# Antibody Fv variants against the viral A-type inclusion protein from Algoriphagus

Target, the Algoriphagus viral A-type inclusion protein: MKRTILYLILASFTLLYACGPSGPSENEILRAEVIAVHDEVMPKMGQLKSLERKALEKAKELQSQEVVDSVAVEKYKALAYDLNHAHEAMFEWMHQYEQLDEGKSEEELEEYLDTQMILVSEVNVEMKTALTKADDLLK

Starting Fv, with heavy chain (HC) and light chain (LC) each numbered sequentially: VH: EVTLKESGPALVKPTQTLTLTCTFSGFSPSSPLLGDGWIRQPPGKALEWLANIFKNDRKFYNPSLKNRLTISKDTSKNQVVLTMTNMDPVDTATYYCARFDLPAFDVWGQGTMVTVSS VL: DIQMTQSPSSLSASVGDRVTITCLASEDIRNFLAWYQQKPGKAPKLLIYAALSLESGVPSRFSGSGSGTDYTLTISSLQPEDFATYYCQQSLGKTVTFGGGTKVEIK

A model of the two together, with the target as the first chain:
Amino acid sequence: MKRTILYLILASFTLLYACGPSGPSENEILRAEVIAVHDEVMPKMGQLKSLERKALEKAKELQSQEVVDSVAVEKYKALAYDLNHAHEAMFEWMHQYEQLDEGKSEEELEEYLDTQMILVSEVNVEMKTALTKADDLLK
Amino acid sequence: EVTLKESGPALVKPTQTLTLTCTFSGFSPSSPLLGDGWIRQPPGKALEWLANIFKNDRKFYNPSLKNRLTISKDTSKNQVVLTMTNMDPVDTATYYCARFDLPAFDVWGQGTMVTVSS
Amino acid sequence: DIQMTQSPSSLSASVGDRVTITCLASEDIRNFLAWYQQKPGKAPKLLIYAALSLESGVPSRFSGSGSGTDYTLTISSLQPEDFATYYCQQSLGKTVTFGGGTKVEIK
């Protein structure tokens, strides 16, 4: 059973690199990669909102002091902005991402998925960057 | 630690095709965002990006040079290859390969000087 | 294509000076910006990625700021080893574009 599954997997990989427009297994792999980039950071969406709230609370606390450190206030507001922007970027990506291939040729689908890979990778990096900044500033 | 090293001819005649090879060694973490790219720098001038290739063979080229460039990889040899056709003396430059970890090139080779002489 | 305009093209400064270098993108690049230092005869070295994030091993006197189309590299107190050429680079979308470079020279 494991040998038979391995054979099918190996044959699928060889066909992917030799396959033309009539064999969409390359596009299936690319779609799976797009989803993997999304899935890596999707569980952190709630964390982005939670840390945004903490950053805004810190800014409000600092603003309410008798002597206001305006540099520190702006630092935490900027962090909150970055966290929210990353959250909205993922939300917007999910809303525009089409899971169905209806009406696309294999070449059109490949181009679409290449574009989607770029977009989701940018959201992934933006989310990780905002979370790292929050970890540094809200420790 | 990852290291990159460029190899290829130091002298090319006008109209010839340049082929450069980047050999990488060492451990690199797995990431769908990782790629390899080529950047050149004419003597005394700014850096100019040429091409990137990503793990799954996605390829991107400088639009002004797209018709002259081909990037490919040979994973069995840990190599990335750049081909540039129709070389001209203005293409004389140091050519760098670098690891691209979106959004930046975080590891660079030492560079190789290519002279195009009539 | 996204163009990057880096300024100034050169500047003279003394050890201890605060130095700022600016990059303007032709469109919003969403912080997909990096800064590099290059010394004569050497490959560039990454300083800042994602506009604001300091690369591991880079001294804390280097910082990045900005958003949208306007980005700045700051060296808070210039050291002798910081005399070099600095480049910005954008990587939003399918292409990568470098700025024209800023040569920081001893006054």

All structures and binding outcomes described here were computed, and none was measured.

## The HC loops and LC CDR2

Trial 1 introduced HC R58L + LC L52S into the starting design, and predicted affinity increased. In HC CDR2, Leu58 lay against target Asp114 and Met117, as arginine had. In LC CDR2, Leu52 had grazed target Asp82 and Lys133, whereas serine brushed only Lys133. Leucine may have suited the nonpolar methionine side chain, but the pose shifted and neither substitution was tested alone. This variant became the parent, the design on which subsequent trials were built and against which they were judged.

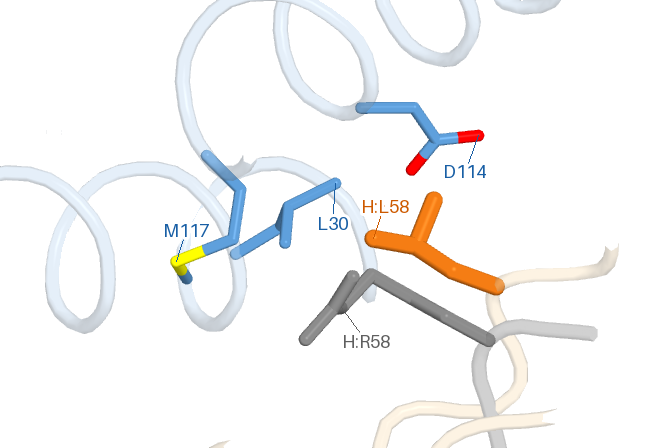
HC R58L is shown with target Leu30, Asp114 and Met117, with the old side chain in gray, the new one in orange and target residues in blue. Throughout, dashed lines are the polar contacts of just the one model drawn; the text counts only contacts that most of the models share.

Trial 2, HC L102W, gave much lower predicted affinity. Leu102 in HC CDR3 had rested on target Ser121, Glu122 and Val125, along one helix. With tryptophan, the complex could not be modelled reliably, perhaps because the rigid indole was too large for that space.

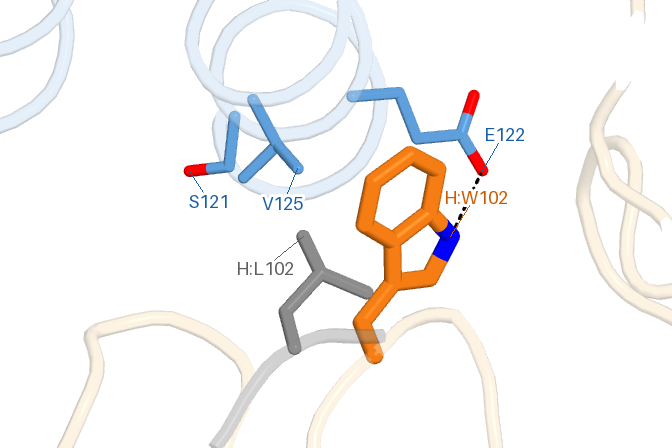
HC L102W is shown with target Ser121, Glu122 and Val125.

In trial 3, HC P32N + LC S91G decreased predicted affinity. Pro32 in HC CDR1 had no consistent contact in the parent, while asparagine hydrogen-bonded to target Glu33. Position 91 in LC CDR3 only skimmed target Glu122, before and after. The pose moved, and LC Lys94 lost its packing against target Ile118. Removing a proline and adding a glycine can both loosen loops, which may have outweighed the new hydrogen bond.

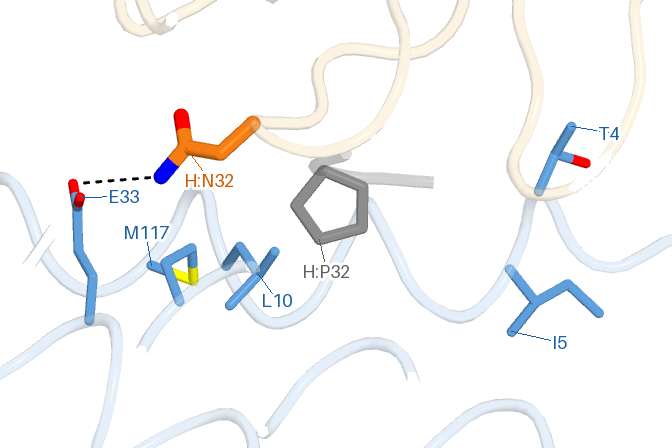
HC P32N is shown with target residues including Glu33 and Met117.

## LC CDR3 and HC positions 32 and 58

With LC L92N in trial 4, predicted affinity decreased sharply. Leu92 in LC CDR3 had leaned on target Glu122, and the asparagine variant had no dependable placement on the target. Glutamate has a nonpolar stem beneath its charged tip, which leucine may have covered better than a polar amide could.

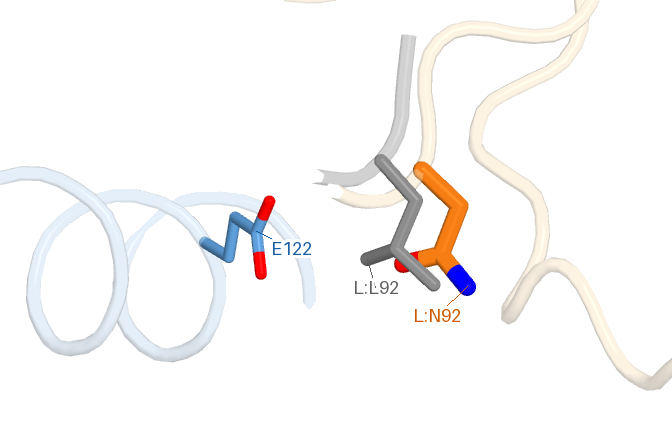
LC L92N is shown beside target Glu122.

Trial 5 combined HC P32T + HC L58Y, and predicted affinity was far lower. In the parent, HC Pro32 had lacked a steady partner and HC Leu58 had contacted target Asp114 and Met117. No trustworthy pose emerged for the variant. The tyrosine ring might have crowded that patch, but its effect could not be separated from the threonine's.

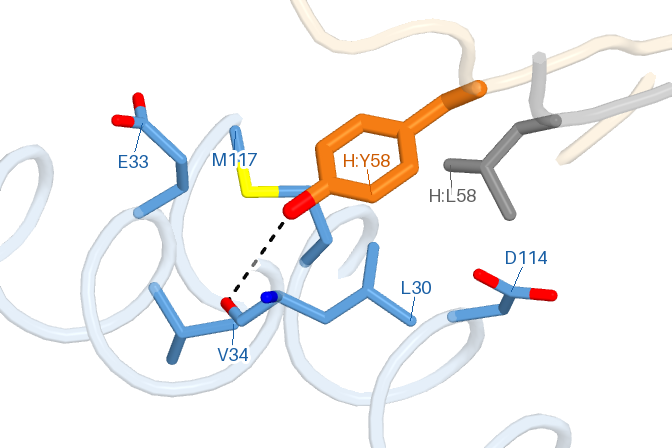
HC L58Y is shown with target Leu30, Glu33, Val34, Asp114 and Met117.

Trial 6 combined HC P32I + HC L58I, and predicted affinity was higher. Unlike proline, HC Ile32 packed against target Asn124, while HC Ile58 retained the contacts with target Asp114 and Met117. LC Lys94 moved from target Ile118 to Thr115, and target Glu122 lost both its salt bridge to LC Arg30 and its packing with LC Leu92. The added HC CDR1 contact or a better fit of isoleucine's branched shape at HC 58 could have offset those losses. Both substitutions were carried into the new parent.

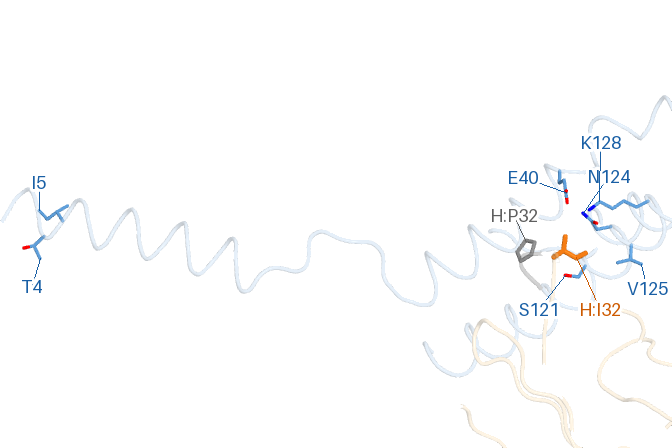
HC P32I is shown with target residues including Glu40, Ser121, Asn124 and Val125.

## The CDR3 loops, LC CDR1 and HC CDR2

Trial 7, HC F100K + LC N31D, greatly decreased predicted affinity. Phe100 in HC CDR3 had made no stable target contact, while Asn31 in LC CDR1 had hydrogen-bonded to target Asp82. The variant could not be positioned with confidence. Aspartate may have been repelled by Asp82, or lysine may have disturbed packing within the antibody that the phenyl ring had supported.

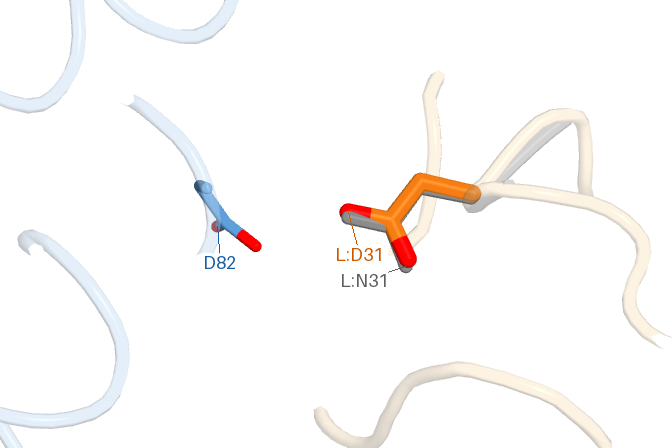
LC N31D is laid onto the parent's pose beside target Asp82.

For HC I58N + LC G93R in trial 8, predicted affinity was much lower. HC Asn58 stayed against target Asp114 and hydrogen-bonded to its backbone, but gave up isoleucine's contact with Met117. LC Arg93 preserved glycine's backbone hydrogen bond to target Glu122. Elsewhere, LC Arg30 regained its salt bridge to Glu122, and LC Ala50 met target Thr129. Lost nonpolar packing on the methionine was a plausible cost, although replacing a loop glycine could also have introduced strain.

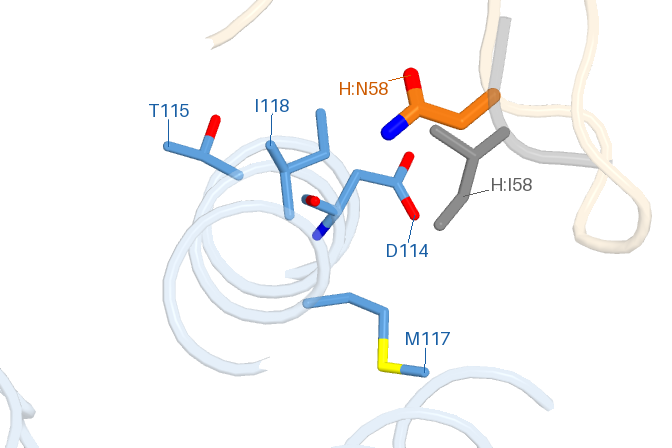
HC I58N is shown with target Asp114, Thr115, Met117 and Ile118.

Trial 9 tested LC S91Y, and predicted affinity decreased steeply. The small serine had only just reached target Glu122, and tyrosine left the binding mode unresolved. A large ring near the base of LC CDR3 may have displaced neighboring loop residues.

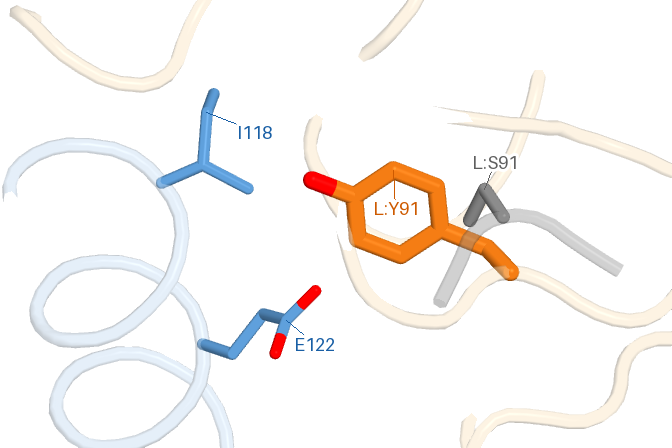
LC S91Y is shown with target Ile118 and Glu122.

HC I58E alone, in trial 10, gave far lower predicted affinity. Isoleucine had covered target Asp114 and Met117, whereas glutamate yielded no reliable complex. A carboxylate probably suited neither partner, bringing like charge to the aspartate and a strongly hydrated group to the methionine.

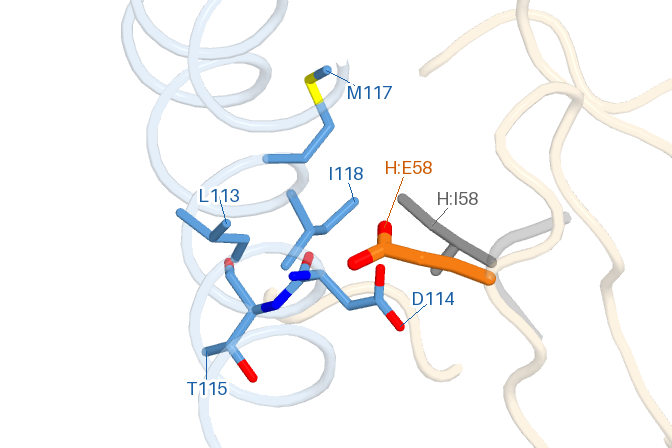
HC I58E is laid onto the parent's pose with target Leu113, Asp114, Thr115, Met117 and Ile118.

## HC CDR1 and LC CDR3 along the target helix

Trial 11 made the substitution HC L33N, which decreased predicted affinity. Leu33 in HC CDR1 had spanned target Met117, Ile118 and Ser121, while asparagine made only glancing contact with Ser121, Asn124 and Val125. Neighboring HC Ile32 also came away from target Asn124. The salt bridge from LC Arg30 to target Glu122 returned, but apparently could not replace the hydrophobic packing.

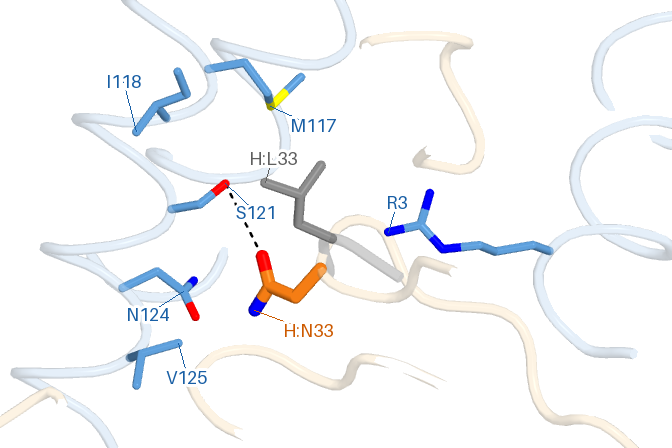
HC L33N is shown with target residues including Met117, Ile118, Ser121, Asn124 and Val125.

After LC K94S in trial 12, predicted affinity was lower. Lys94 in LC CDR3 had both packed against and hydrogen-bonded to target Thr115, and serine made no lasting contact. Its hydroxyl could form hydrogen bonds in principle, but the side chain was probably too short to reach.

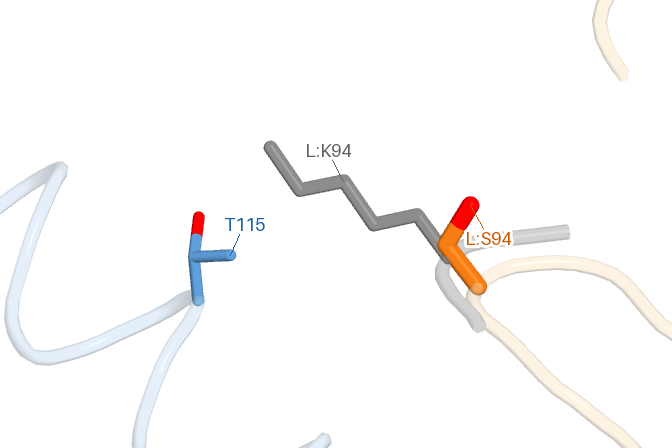
LC K94S is shown beside target Thr115.

Trial 13, HC I32Y + HC I58N, brought a large decrease in predicted affinity. HC Tyr32 lay against target Val37 instead of Asn124, and HC Asn58 scarcely reached target Asp114 and Met117, where isoleucine had packed. HC Leu33 also lost target Ile118. Meanwhile, LC Arg30 and Leu92 recovered their contacts with target Glu122, and LC Lys94 its contact with Ile118. As in trial 8, the result was consistent with a cost for asparagine at HC 58, though neither trial isolated it.

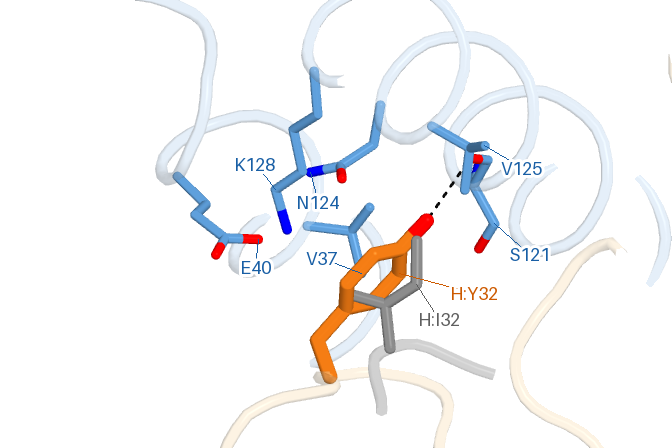
HC I32Y is shown with target residues including Val37, Glu40 and Asn124.

## LC CDR1 and its acidic surroundings

Trial 14 tested LC N31I, and predicted affinity increased. Asparagine's hydrogen bond to target Asp82 gave way to isoleucine packing against target Glu126 and Thr129, while LC Lys94 lost its hydrogen bond to target Thr115. Covering the glutamate stem and the threonine methyl group may have been worth more than polar bonds for which water competes. This variant replaced the trial 6 design as the parent.

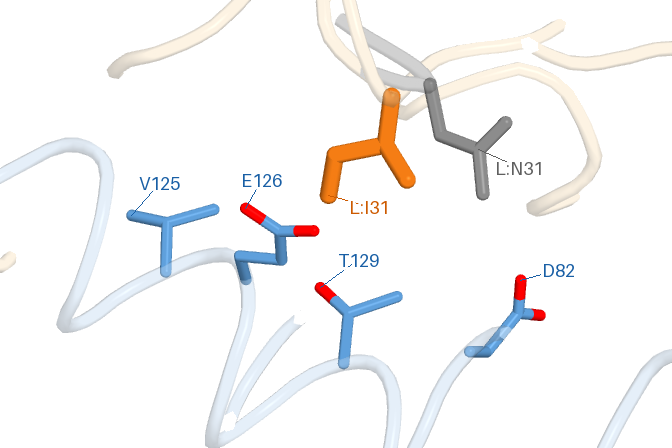
LC N31I is shown with target Asp82, Val125, Glu126 and Thr129.

Trial 15 tested LC I31L + LC G93R, and predicted affinity decreased. LC Leu31 kept target Thr129 but exchanged Glu126 for Asp82. LC Arg93 retained the backbone hydrogen bond to target Glu122 and added packing there. As the pose shifted, HC Phe54 and Ile58 reached target Ile118, and LC Asp28 hydrogen-bonded to target Tyr81. However, HC Phe60 left target Asp114, and LC Lys94 left target Thr115. These mixed changes did not clearly explain the decrease.

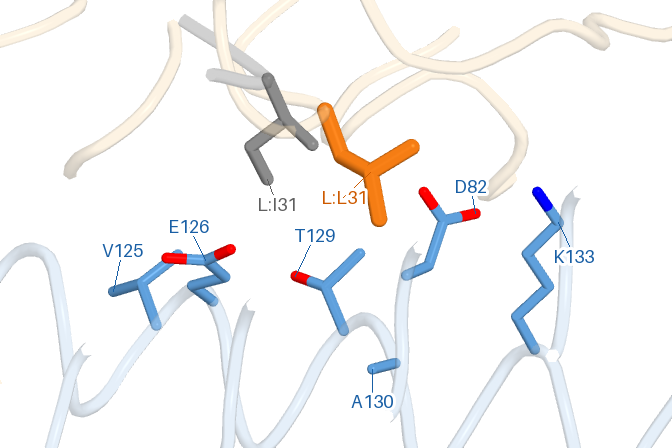
LC I31L is shown with target residues including Asp82, Glu126 and Thr129.

## The whole interface

The best design was that of trial 14, carrying HC P32I + HC R58I + LC N31I + LC L52S relative to the start. Its predicted affinity was much higher than the starting design's, and its interface was modelled with confidence.

Final Fv: VH: EVTLKESGPALVKPTQTLTLTCTFSGFSPSSILLGDGWIRQPPGKALEWLANIFKNDIKFYNPSLKNRLTISKDTSKNQVVLTMTNMDPVDTATYYCARFDLPAFDVWGQGTMVTVSS VL: DIQMTQSPSSLSASVGDRVTITCLASEDIRIFLAWYQQKPGKAPKLLIYAASSLESGVPSRFSGSGSGTDYTLTISSLQPEDFATYYCQQSLGKTVTFGGGTKVEIK

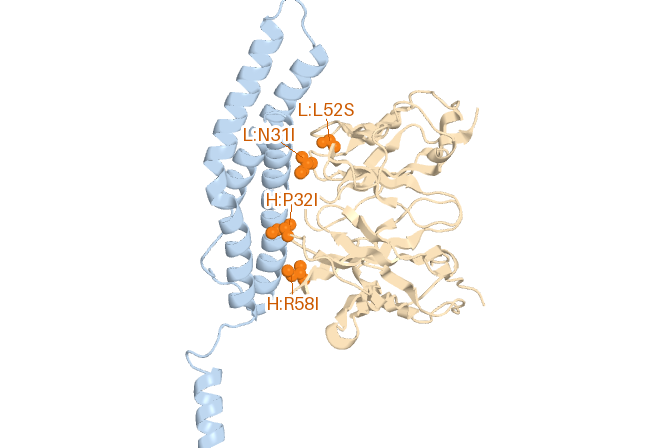
The final complex is shown with the target in pale blue, the binder in pale orange and the side chains that differ from the start as orange spheres.

The predictions favored medium-sized aliphatic side chains along the target's helical surface from Asp114 to Thr129, despite its acidic residues. HC Ile58 covered target Asp114 and Met117, HC Leu33 covered Met117, Ile118 and Ser121, and HC Leu102 covered Ser121, Glu122 and Val125. LC Ile31 extended this strip to target Glu126 and Thr129. Single substitutions supported each of these choices, whereas HC Ile32, against target Val37 and Asn124, and LC Ser52 were favored only within pairs.

The predictions also favored keeping a long side chain at LC 94 to reach target Thr115, leucine at LC 92, and the small LC Ser91 and Gly93, although Gly93 was never varied alone. Other contacts in the final model went untested: HC Asn56 hydrogen-bonded to target Glu33, LC Arg30 formed a salt bridge with Glu126, HC Phe60 lay on Asp114 and Ile118, and LC Phe32 lay on Glu122.

The predictions disfavored bulky rings at HC 102 and LC 91, glutamate at HC 58, and asparagine in place of HC Leu33 or LC Leu92. Variants that gained a hydrogen bond or salt bridge while giving up packing on target Met117 or Ile118 repeatedly had lower predicted affinity.